# Reading the interface between a nanobody and DsrE

The target is the sulfur reduction protein DsrE from Nitrospirota.

Target sequence: MSRYLVVASRDIAEYKGGDSLFDLSESLGKNQGNVFLFLVENGVLCARENSHFSSRMTDLASVGIQILADDVSCRARGIRRLTPGVHFSGMDELADAIGLGFDNIYWY

Starting nanobody, numbered sequentially rather than by an antibody scheme: QWQLVESGGGLVQAGGSLRLSCTASGRTISNDVMGWYRQTAGNEREWVASIIDGGLTRYADSVKGRFTISRDNAKNTVYLQMNSLKPEDTAVYYCAAGDQISPPYEYGEDDVSWGQGTPVTVSS

This is the structural model for those sequences.
Amino acid sequence: MSRYLVVASRDIAEYKGGDSLFDLSESLGKNQGNVFLFLVENGVLCARENSHFSSRMTDLASVGIQILADDVSCRARGIRRLTPGVHFSGMDELADAIGLGFDNIYWY
Amino acid sequence: QWQLVESGGGLVQAGGSLRLSCTASGRTISNDVMGWYRQTAGNEREWVASIIDGGLTRYADSVKGRFTISRDNAKNTVYLQMNSLKPEDTAVYYCAAGDQISPPYEYGEDDVSWGQGTPVTVSS
Repeated sequence: MSRYLVVASRDIAEYKGGDSLFDLSESLGKNQGNVFLFLVENGVLCARENSHFSSRMTDLASVGIQILADDVSCRARGIRRLTPGVHFSGMDELADAIGLGFDNIYWY
Repeated sequence: QWQLVESGGGLVQAGGSLRLSCTASGRTISNDVMGWYRQTAGNEREWVASIIDGGLTRYADSVKGRFTISRDNAKNTVYLQMNSLKPEDTAVYYCAAGDQISPPYEYGEDDVSWGQGTPVTVSS
């Protein structure tokens, strides 16, 4: 089974092509890929509880995508609650995941 | 009725090891973040470790390298292997389950299910 990492560092609401991030992640997850979607910096904003993107994020989690939000980035932005299906994580955990190897890494 | 039941606590000498278990009954835990908190008298519960469905783990700095969290979804069970135990690890250890159970999570205690706790004492 293929392993995919998608790293998002920009606010989806302000990023042209942000929908393609979600579409790629969903496509990889539906093809029985093991997908990690890692949100850092302004990328964590879309994962806030009750954000404009909450239902899209829940849909991604429902197809088995592991959606992770960087704890330092969240703390810096006052985010203490995330959309259901999104989990707090950190750069140490991302580094460990990269050490296990991925078939592709996508940077947005 | 949905329950989390901890076991494996006890008295151990410093430098020793214990393995805690937490088994869920009444529902499957495969979609939950599972974890462990601990509490000493007069203090708030302290996050120790968590594991998500995909196996990614997180640890408090005070236990990194000494404790290992794991899960067996077929047995509906999460484990905490505690090695190189120190007297400051003495606490009641609580199993926790929810969608968000690790820092910086600050609010929404109704979103977390707790076990009854299993006491661990580490003697010098």

Every structure and outcome here comes from prediction, and none rests on a measured affinity.

## CDR3 and its neighbours

The first step pairs two binder replacements, Leu56Ile in CDR2 and Tyr105Trp in CDR3. Leu56 rests against the target's Leu68, and Tyr105 against its Phe88. If this pair is tested, it should come out behind the starting design, which remains the baseline. The variant cannot be placed reliably on the target, and either replacement could be responsible.

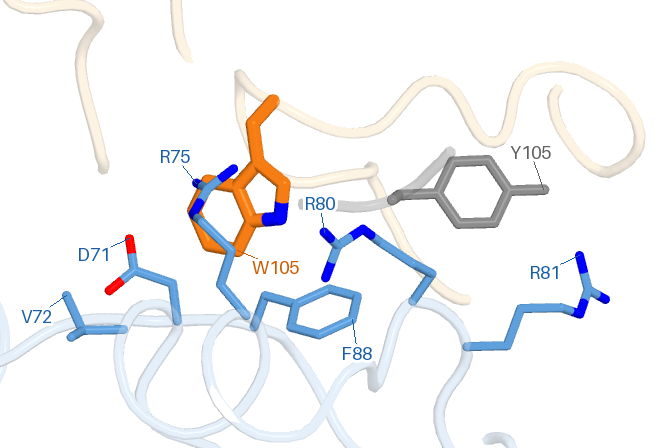
Tyr105Trp is laid onto the earlier pose, with the old side chain gray, the new one orange, and target residues including Arg75, Arg80 and Phe88 blue. Only one of the repeated predictions is pictured each time, with dashes for its possible hydrogen bonds; the discussion ignores those that don't recur across predictions.

Pro104Gly alters a CDR3 proline that lies against the target's Asp71, Arg75, Arg80 and Phe88. With this replacement, binding is predicted to weaken. No dependable pose emerges, but glycine offers no side chain for packing and may leave the loop too mobile.

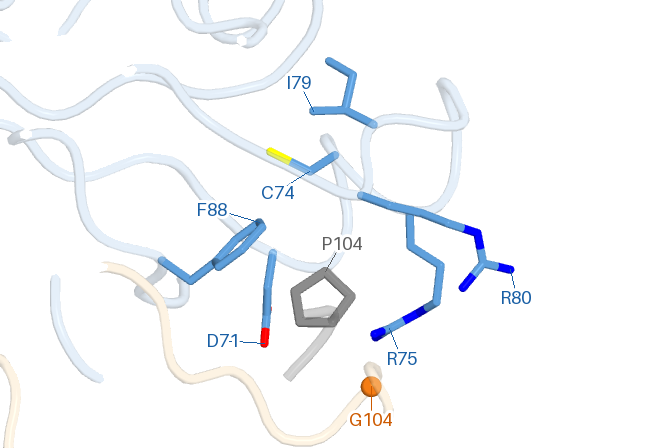
Pro104Gly is shown among target residues Asp71, Arg75, Arg80 and Phe88.

Tyr107Trp enlarges a CDR3 residue that only grazes the target's Arg81. This variant's predicted engagement with the target fades sharply. Its placement is uncertain, and so light a contact does not explain the loss. Perhaps the larger ring disturbs the loop's own shape.

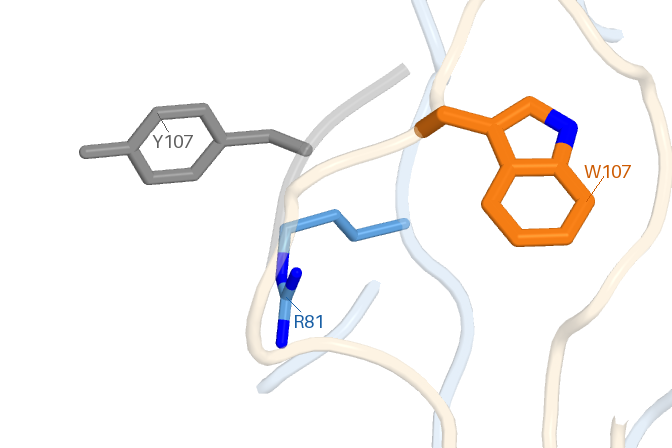
Tyr107Trp is laid onto the earlier pose beside target Arg81.

Gln100Arg changes a CDR3 glutamine that leans on the target's Leu82 and hydrogen-bonds to its backbone. The variant is expected to rank behind the baseline. It finds no convincing pose, possibly because arginine is longer and brings positive charge near the target's Arg80 and Arg81.

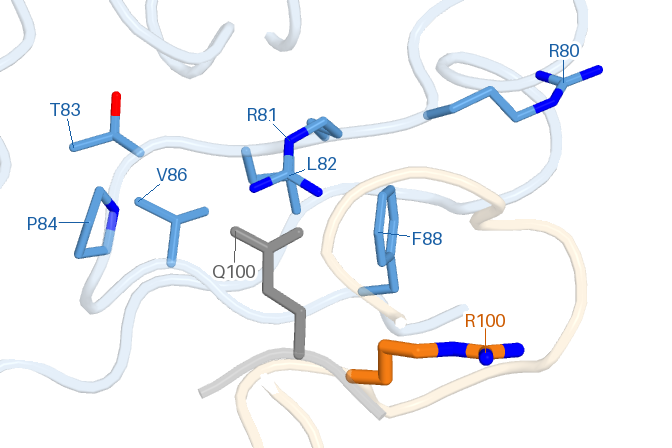
Gln100Arg is laid onto the earlier pose near target Arg80, Arg81, Leu82 and Phe88.

The next step combines Asp99Glu and Asp111Asn in CDR3. Asp99 makes a backbone hydrogen bond to the target's His87, while Asp111 forms a salt bridge with its Arg81. With both replacements, predicted binding weakens greatly, and no reliable pose remains. Asparagine lacks the charge for a salt bridge and glutamate adds length, but their effects cannot be separated.

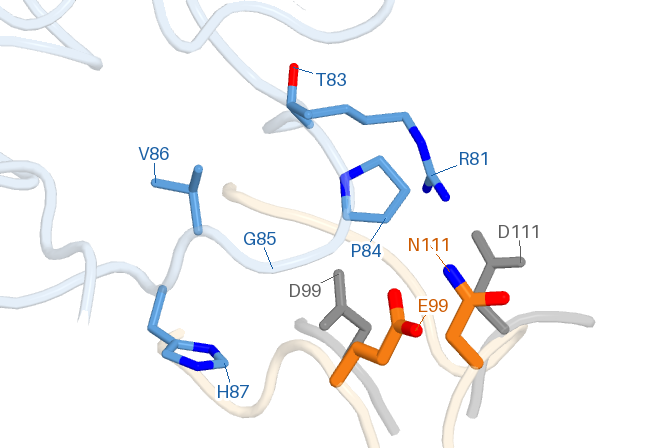
Asp99Glu and Asp111Asn appear with target residues including Arg81 and His87.

## CDR2 against the target's strands

Ile52Thr and Leu56Ile are made together, still on the starting design. In CDR2, Ile52 touches the target's His87 and Leu56 its Leu68, both on strands. The variant's modelled engagement intensifies, and both replacements enter the baseline. Thr52 stays against His87, while Ile56 now meets the target's Phe36. A small polar side chain may suit the histidine, though this step alone cannot credit either change.

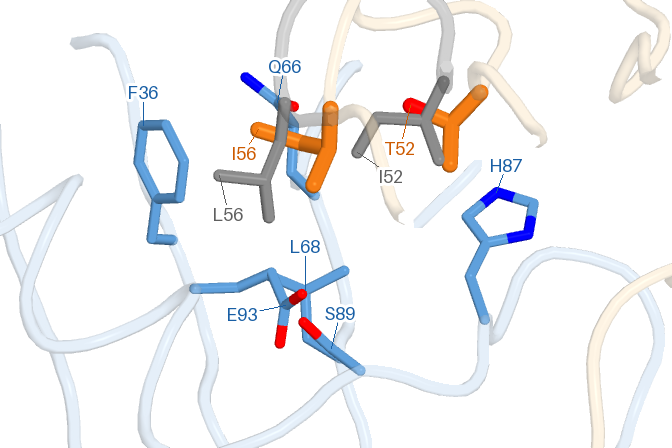
Ile52Thr and Leu56Ile are shown with target Phe36, Gln66, Leu68 and His87.

## CDR3 beside the target's Asp71 and Arg75

Pro104Ala returns to the CDR3 proline, which in this baseline touches the target's Asp71, Arg80 and Phe88. If tested, it should come out ahead, so Ala104 is carried forward. Alanine sits against Asp71 and makes a backbone hydrogen bond to target Arg75. Unlike proline, it has a backbone NH, and unlike glycine, it keeps a methyl group and some rigidity, a balance that may suit this loop.

Other contacts shift too. The binder's Asp99 gains a salt bridge to target Arg81, its Gln100 reaches target Phe88, and its Lys64 trades target Asp92 for Asp96. The binder's Ile56 and Arg58 lose touch with target Phe36 and Phe88, respectively.

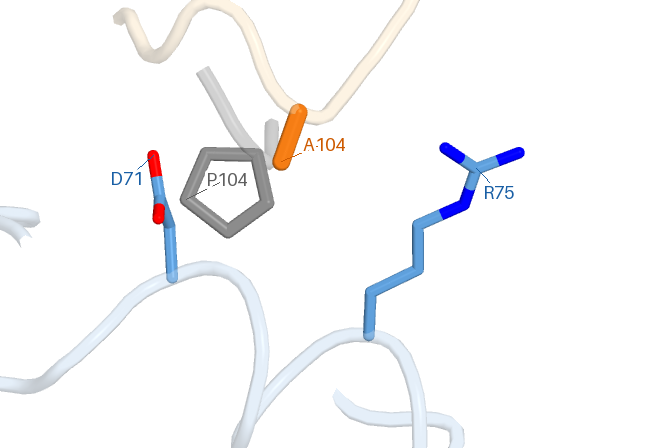
Pro104Ala is shown by target Asp71 and Arg75, with the old binder laid onto the new pose.

Ser102Asn lengthens a CDR3 serine that hydrogen-bonds to the target's Asp71 and nestles against both Asp71 and Phe88. With asparagine, binding is expected to weaken. Asn102 keeps only the Phe88 contact, while the binder's Ala104 leaves Asp71 and its Tyr105 loses a hydrogen bond to the backbone of target Arg75. The amide is probably too bulky for a spot that fits a hydroxyl.

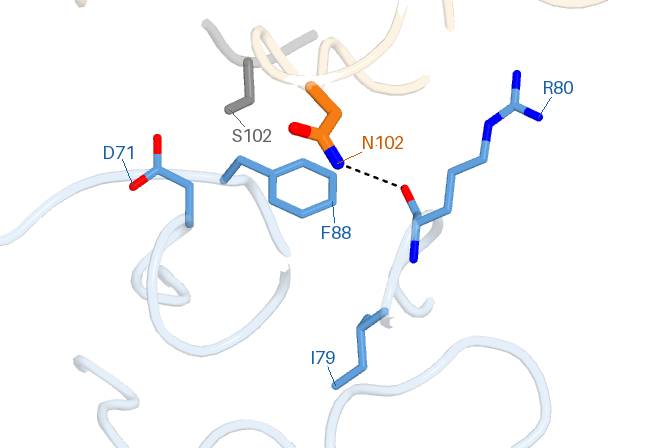
Ser102Asn appears with target Asp71, Ile79, Arg80 and Phe88.

Glu106Tyr replaces a CDR3 glutamate that makes a backbone hydrogen bond to the target's Arg80. The variant's computed engagement fades steeply. Tyr106 instead lies against target Arg75 and hydrogen-bonds to it. New contacts need not mean a better interface: these may fail to repay the loss of the Arg80 bond and of a negative charge beside an arginine-rich surface.

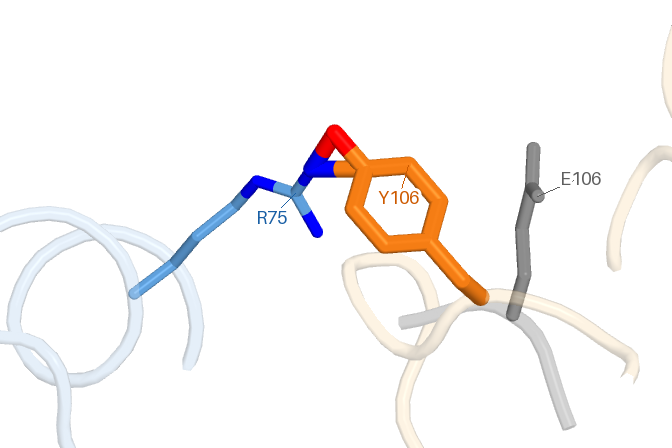
Glu106Tyr is shown beside target Arg75.

## The CDR2 salt bridges and the surface around target Phe88

Arg58Lys changes a CDR2 arginine that forms salt bridges with the target's Asp71 and Glu93 and lies along Ser89 and Glu93. If tested, it should fall far behind the baseline. No trustworthy pose results. Lysine keeps the charge, so arginine's reach and its broad guanidinium group probably matter for holding both acids.

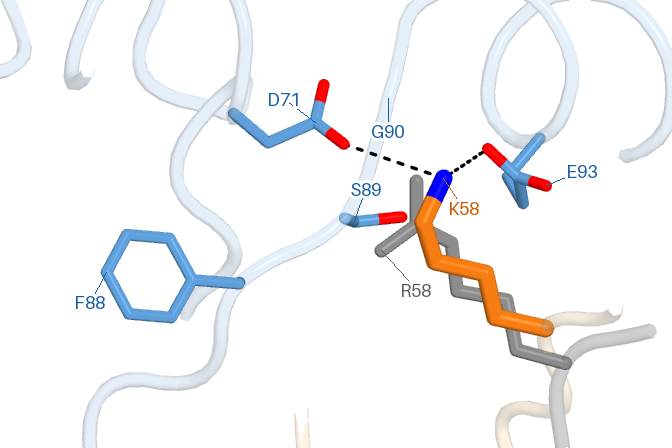
Arg58Lys is shown with target Asp71, Ser89 and Glu93.

Thr52Ile comes next, together with Tyr105Pro. The binder's Thr52 touches target His87. Its Tyr105 hydrogen-bonds to the backbones of target Arg75 and Ile79 and presses against Arg75, Arg80 and Phe88. With this pair, predicted binding drops greatly, and the pose is unresolved. Proline removes the aromatic ring and hydroxyl and constrains the loop, though the return to isoleucine may also contribute.

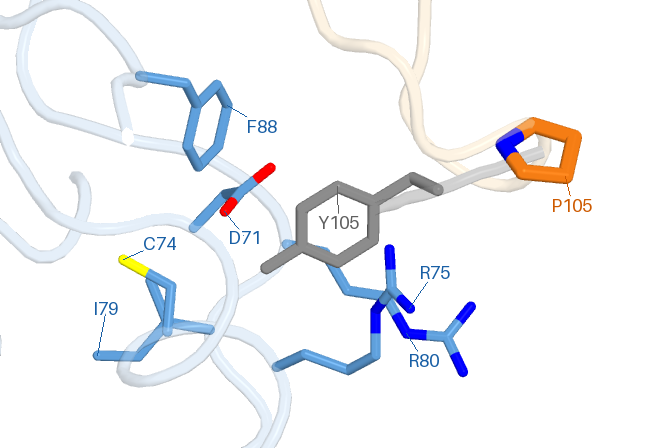
Tyr105Pro appears among target Arg75, Ile79, Arg80 and Phe88.

Arg58Leu puts a hydrophobic side chain where the binder pairs with the target's Asp71 and Glu93. This variant's predicted engagement falls away sharply, with no settled pose. Leucine cannot form salt bridges, so it presumably leaves both acids without their partner.

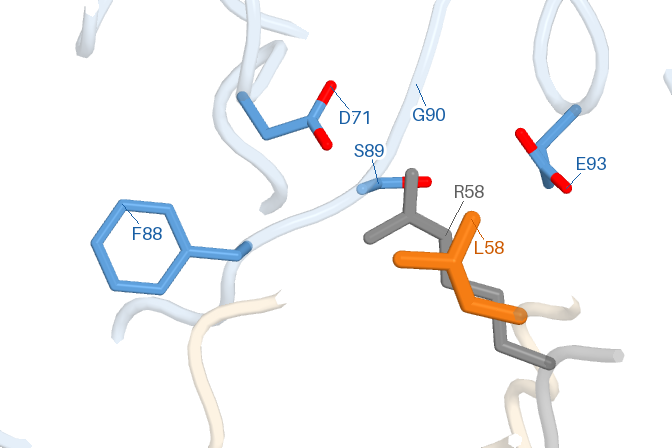
Arg58Leu is drawn near target Asp71, Phe88, Ser89 and Glu93.

Arg58Thr and Tyr105Met together change that same bridging arginine and the tyrosine bonded to the backbones of target Arg75 and Ile79. The pair is expected to trail the baseline by a wide margin. The complex is too uncertain to read, and neither change is isolated. Threonine is short and neutral, while methionine has no hydroxyl, so both could cost polar contacts.

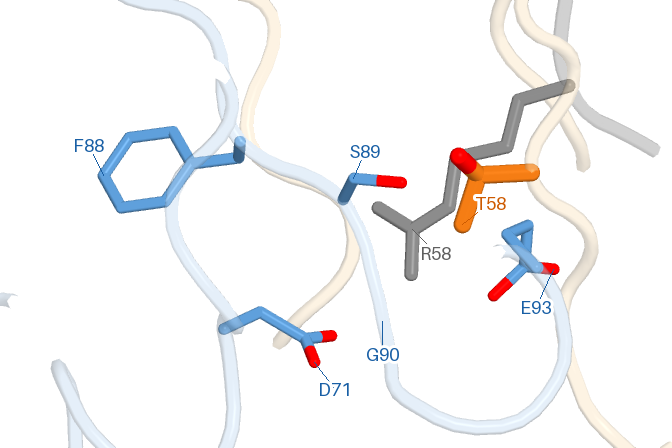
Arg58Thr is shown facing target Asp71, Ser89, Gly90 and Glu93.

Tyr59His alters the adjacent CDR2 residue, which just brushes the target's Glu93. With histidine, predicted binding holds about steady, and the baseline keeps Tyr59. His59 makes the same glancing contact, suggesting that the interface asks little of either ring.

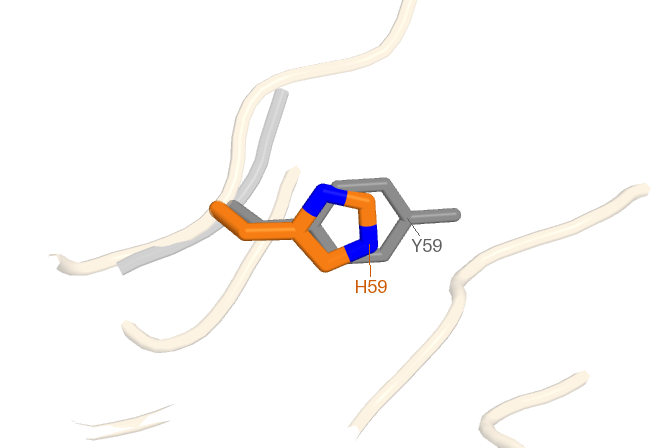
Tyr59His is shown with no target residue close enough to draw.

Val33Ala in CDR1 is paired with Tyr105Asn in CDR3. Val33 now only skims target His87, whereas Tyr105 engages target Arg75, Ile79, Arg80 and Phe88. The variant's engagement is predicted to fade. Ala33 still skims His87, but Asn105 holds no lasting contact, and the binder's Ser102 lets go of target Asp71. New hydrogen bonds from binder Gln100 to the backbones of target Thr83 and Val86 apparently do not compensate. The contacts point toward the missing tyrosine, although a cost from Val33Ala cannot be excluded.

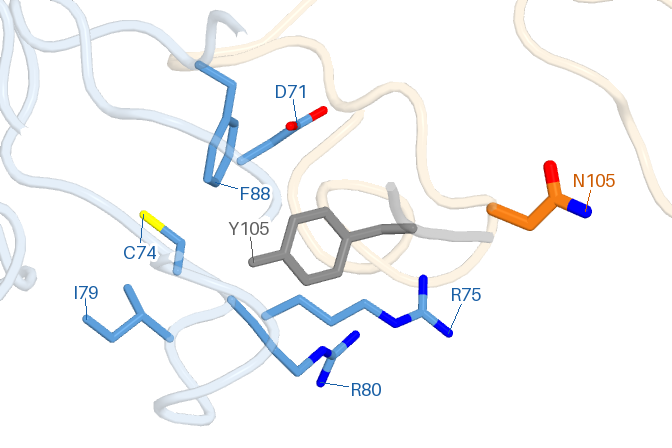
Tyr105Asn is drawn with target Asp71, Arg75, Ile79, Arg80 and Phe88.

## The target's Leu82 loop and nearby strands

Gln100Ile replaces the CDR3 glutamine that hydrogen-bonds to the backbone of target Leu82 and touches both Leu82 and Phe88. If tested, it should land far behind the baseline. No clear pose is found. Isoleucine's side chain cannot hydrogen-bond, and arginine also fares poorly here, so the site seems to prefer a neutral polar group of glutamine's length.

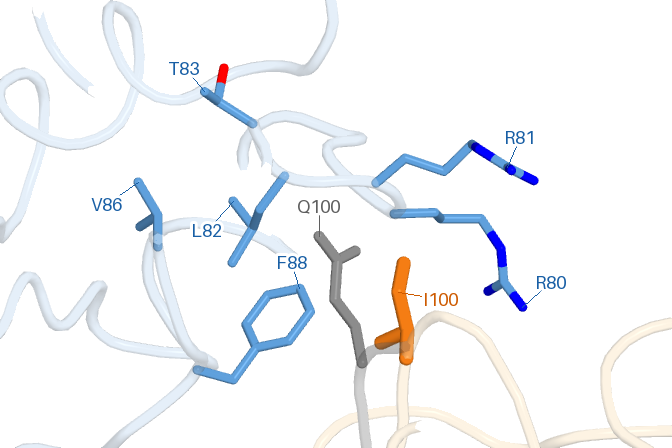
Gln100Ile appears near target Arg81, Leu82, Val86 and Phe88.

Ile56Leu restores the starting residue at a CDR2 position where isoleucine now touches only the target's Gln66. With leucine, modelled binding improves, and this variant becomes the baseline. Leu56 spans target Phe36, Gln66 and Leu68, although the binder's Lys64 loses its salt bridge to target Asp96. Leucine branches farther from the backbone, which may let it cover the strands better. This also suggests that Ile52Thr drives the earlier paired gain, though the background has since changed.

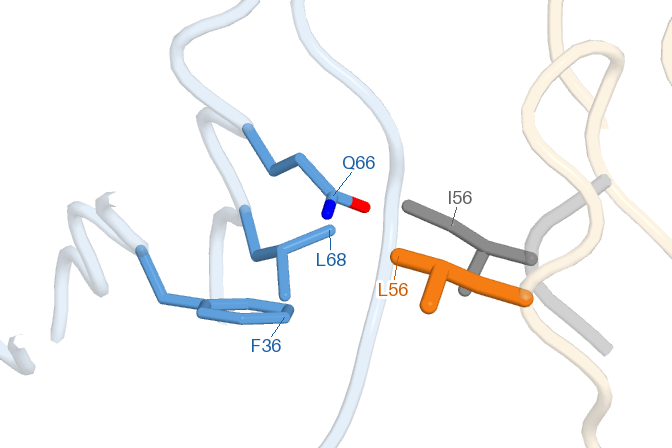
Ile56Leu is shown against target Phe36, Gln66 and Leu68.

Thr52Gln and Asp111Glu lengthen two binder side chains. Thr52 rests on target His87, and Asp111 now forms its salt bridge with target Arg80. The variant's computed engagement fades, so neither replacement is kept. Both contacts survive, and the binder's Arg58 even gains bonds to target Ser89 and Asp92, while its Leu56 slips off target Gln66. These contacts do not clearly explain the decline.

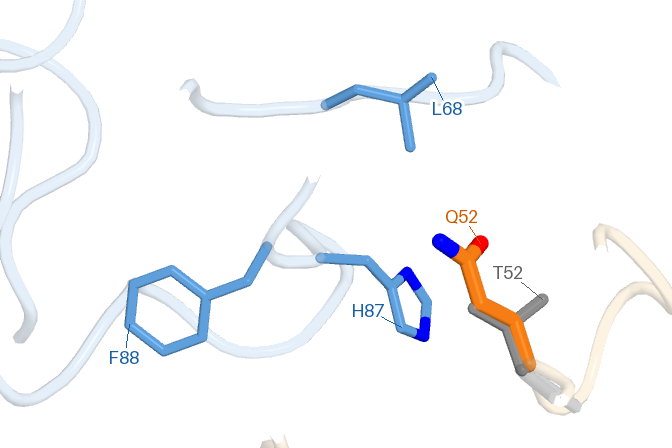
Thr52Gln is drawn with target Leu68, His87 and Phe88.

## The whole interface

The best design overall carries Ile52Thr and Pro104Ala, with leucine again at position 56. It is predicted to be far better than the start, and its interface is modelled with confidence.

Final sequence: QWQLVESGGGLVQAGGSLRLSCTASGRTISNDVMGWYRQTAGNEREWVASITDGGLTRYADSVKGRFTISRDNAKNTVYLQMNSLKPEDTAVYYCAAGDQISPAYEYGEDDVSWGQGTPVTVSS

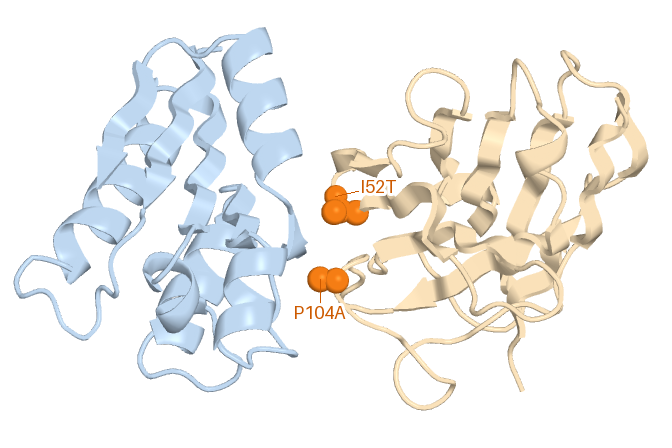
The final complex has the target in pale blue and the binder in pale orange, with the Ile52Thr and Pro104Ala side chains as orange spheres.

In CDR2, the predictions favor arginine at position 58 to bridge the target's Asp71 and Glu93, and leucine at 56 to cover its Phe36, Gln66 and Leu68. They lean toward a small polar threonine at 52 against target His87, which also hydrogen-bonds to the binder's Asp53.

In CDR3, they favor glutamine at 100 for the backbone of target Leu82, and compact serine and alanine at 102 and 104 beside target Asp71. Tyrosine at 105 appears to suit target Arg75, Ile79, Arg80 and Phe88, though it is only ever replaced alongside another residue. The binder's acidic Asp99, Glu106 and Asp111 complement the target's Arg80 and Arg81.

The predictions argue against glycine at binder position 104, a larger amide at 102, arginine or isoleucine at 100, and giving up negative charge near the target's arginines. They also warn against trusting a replacement because it looks conservative: both Arg58Lys and Tyr107Trp carry large predicted costs.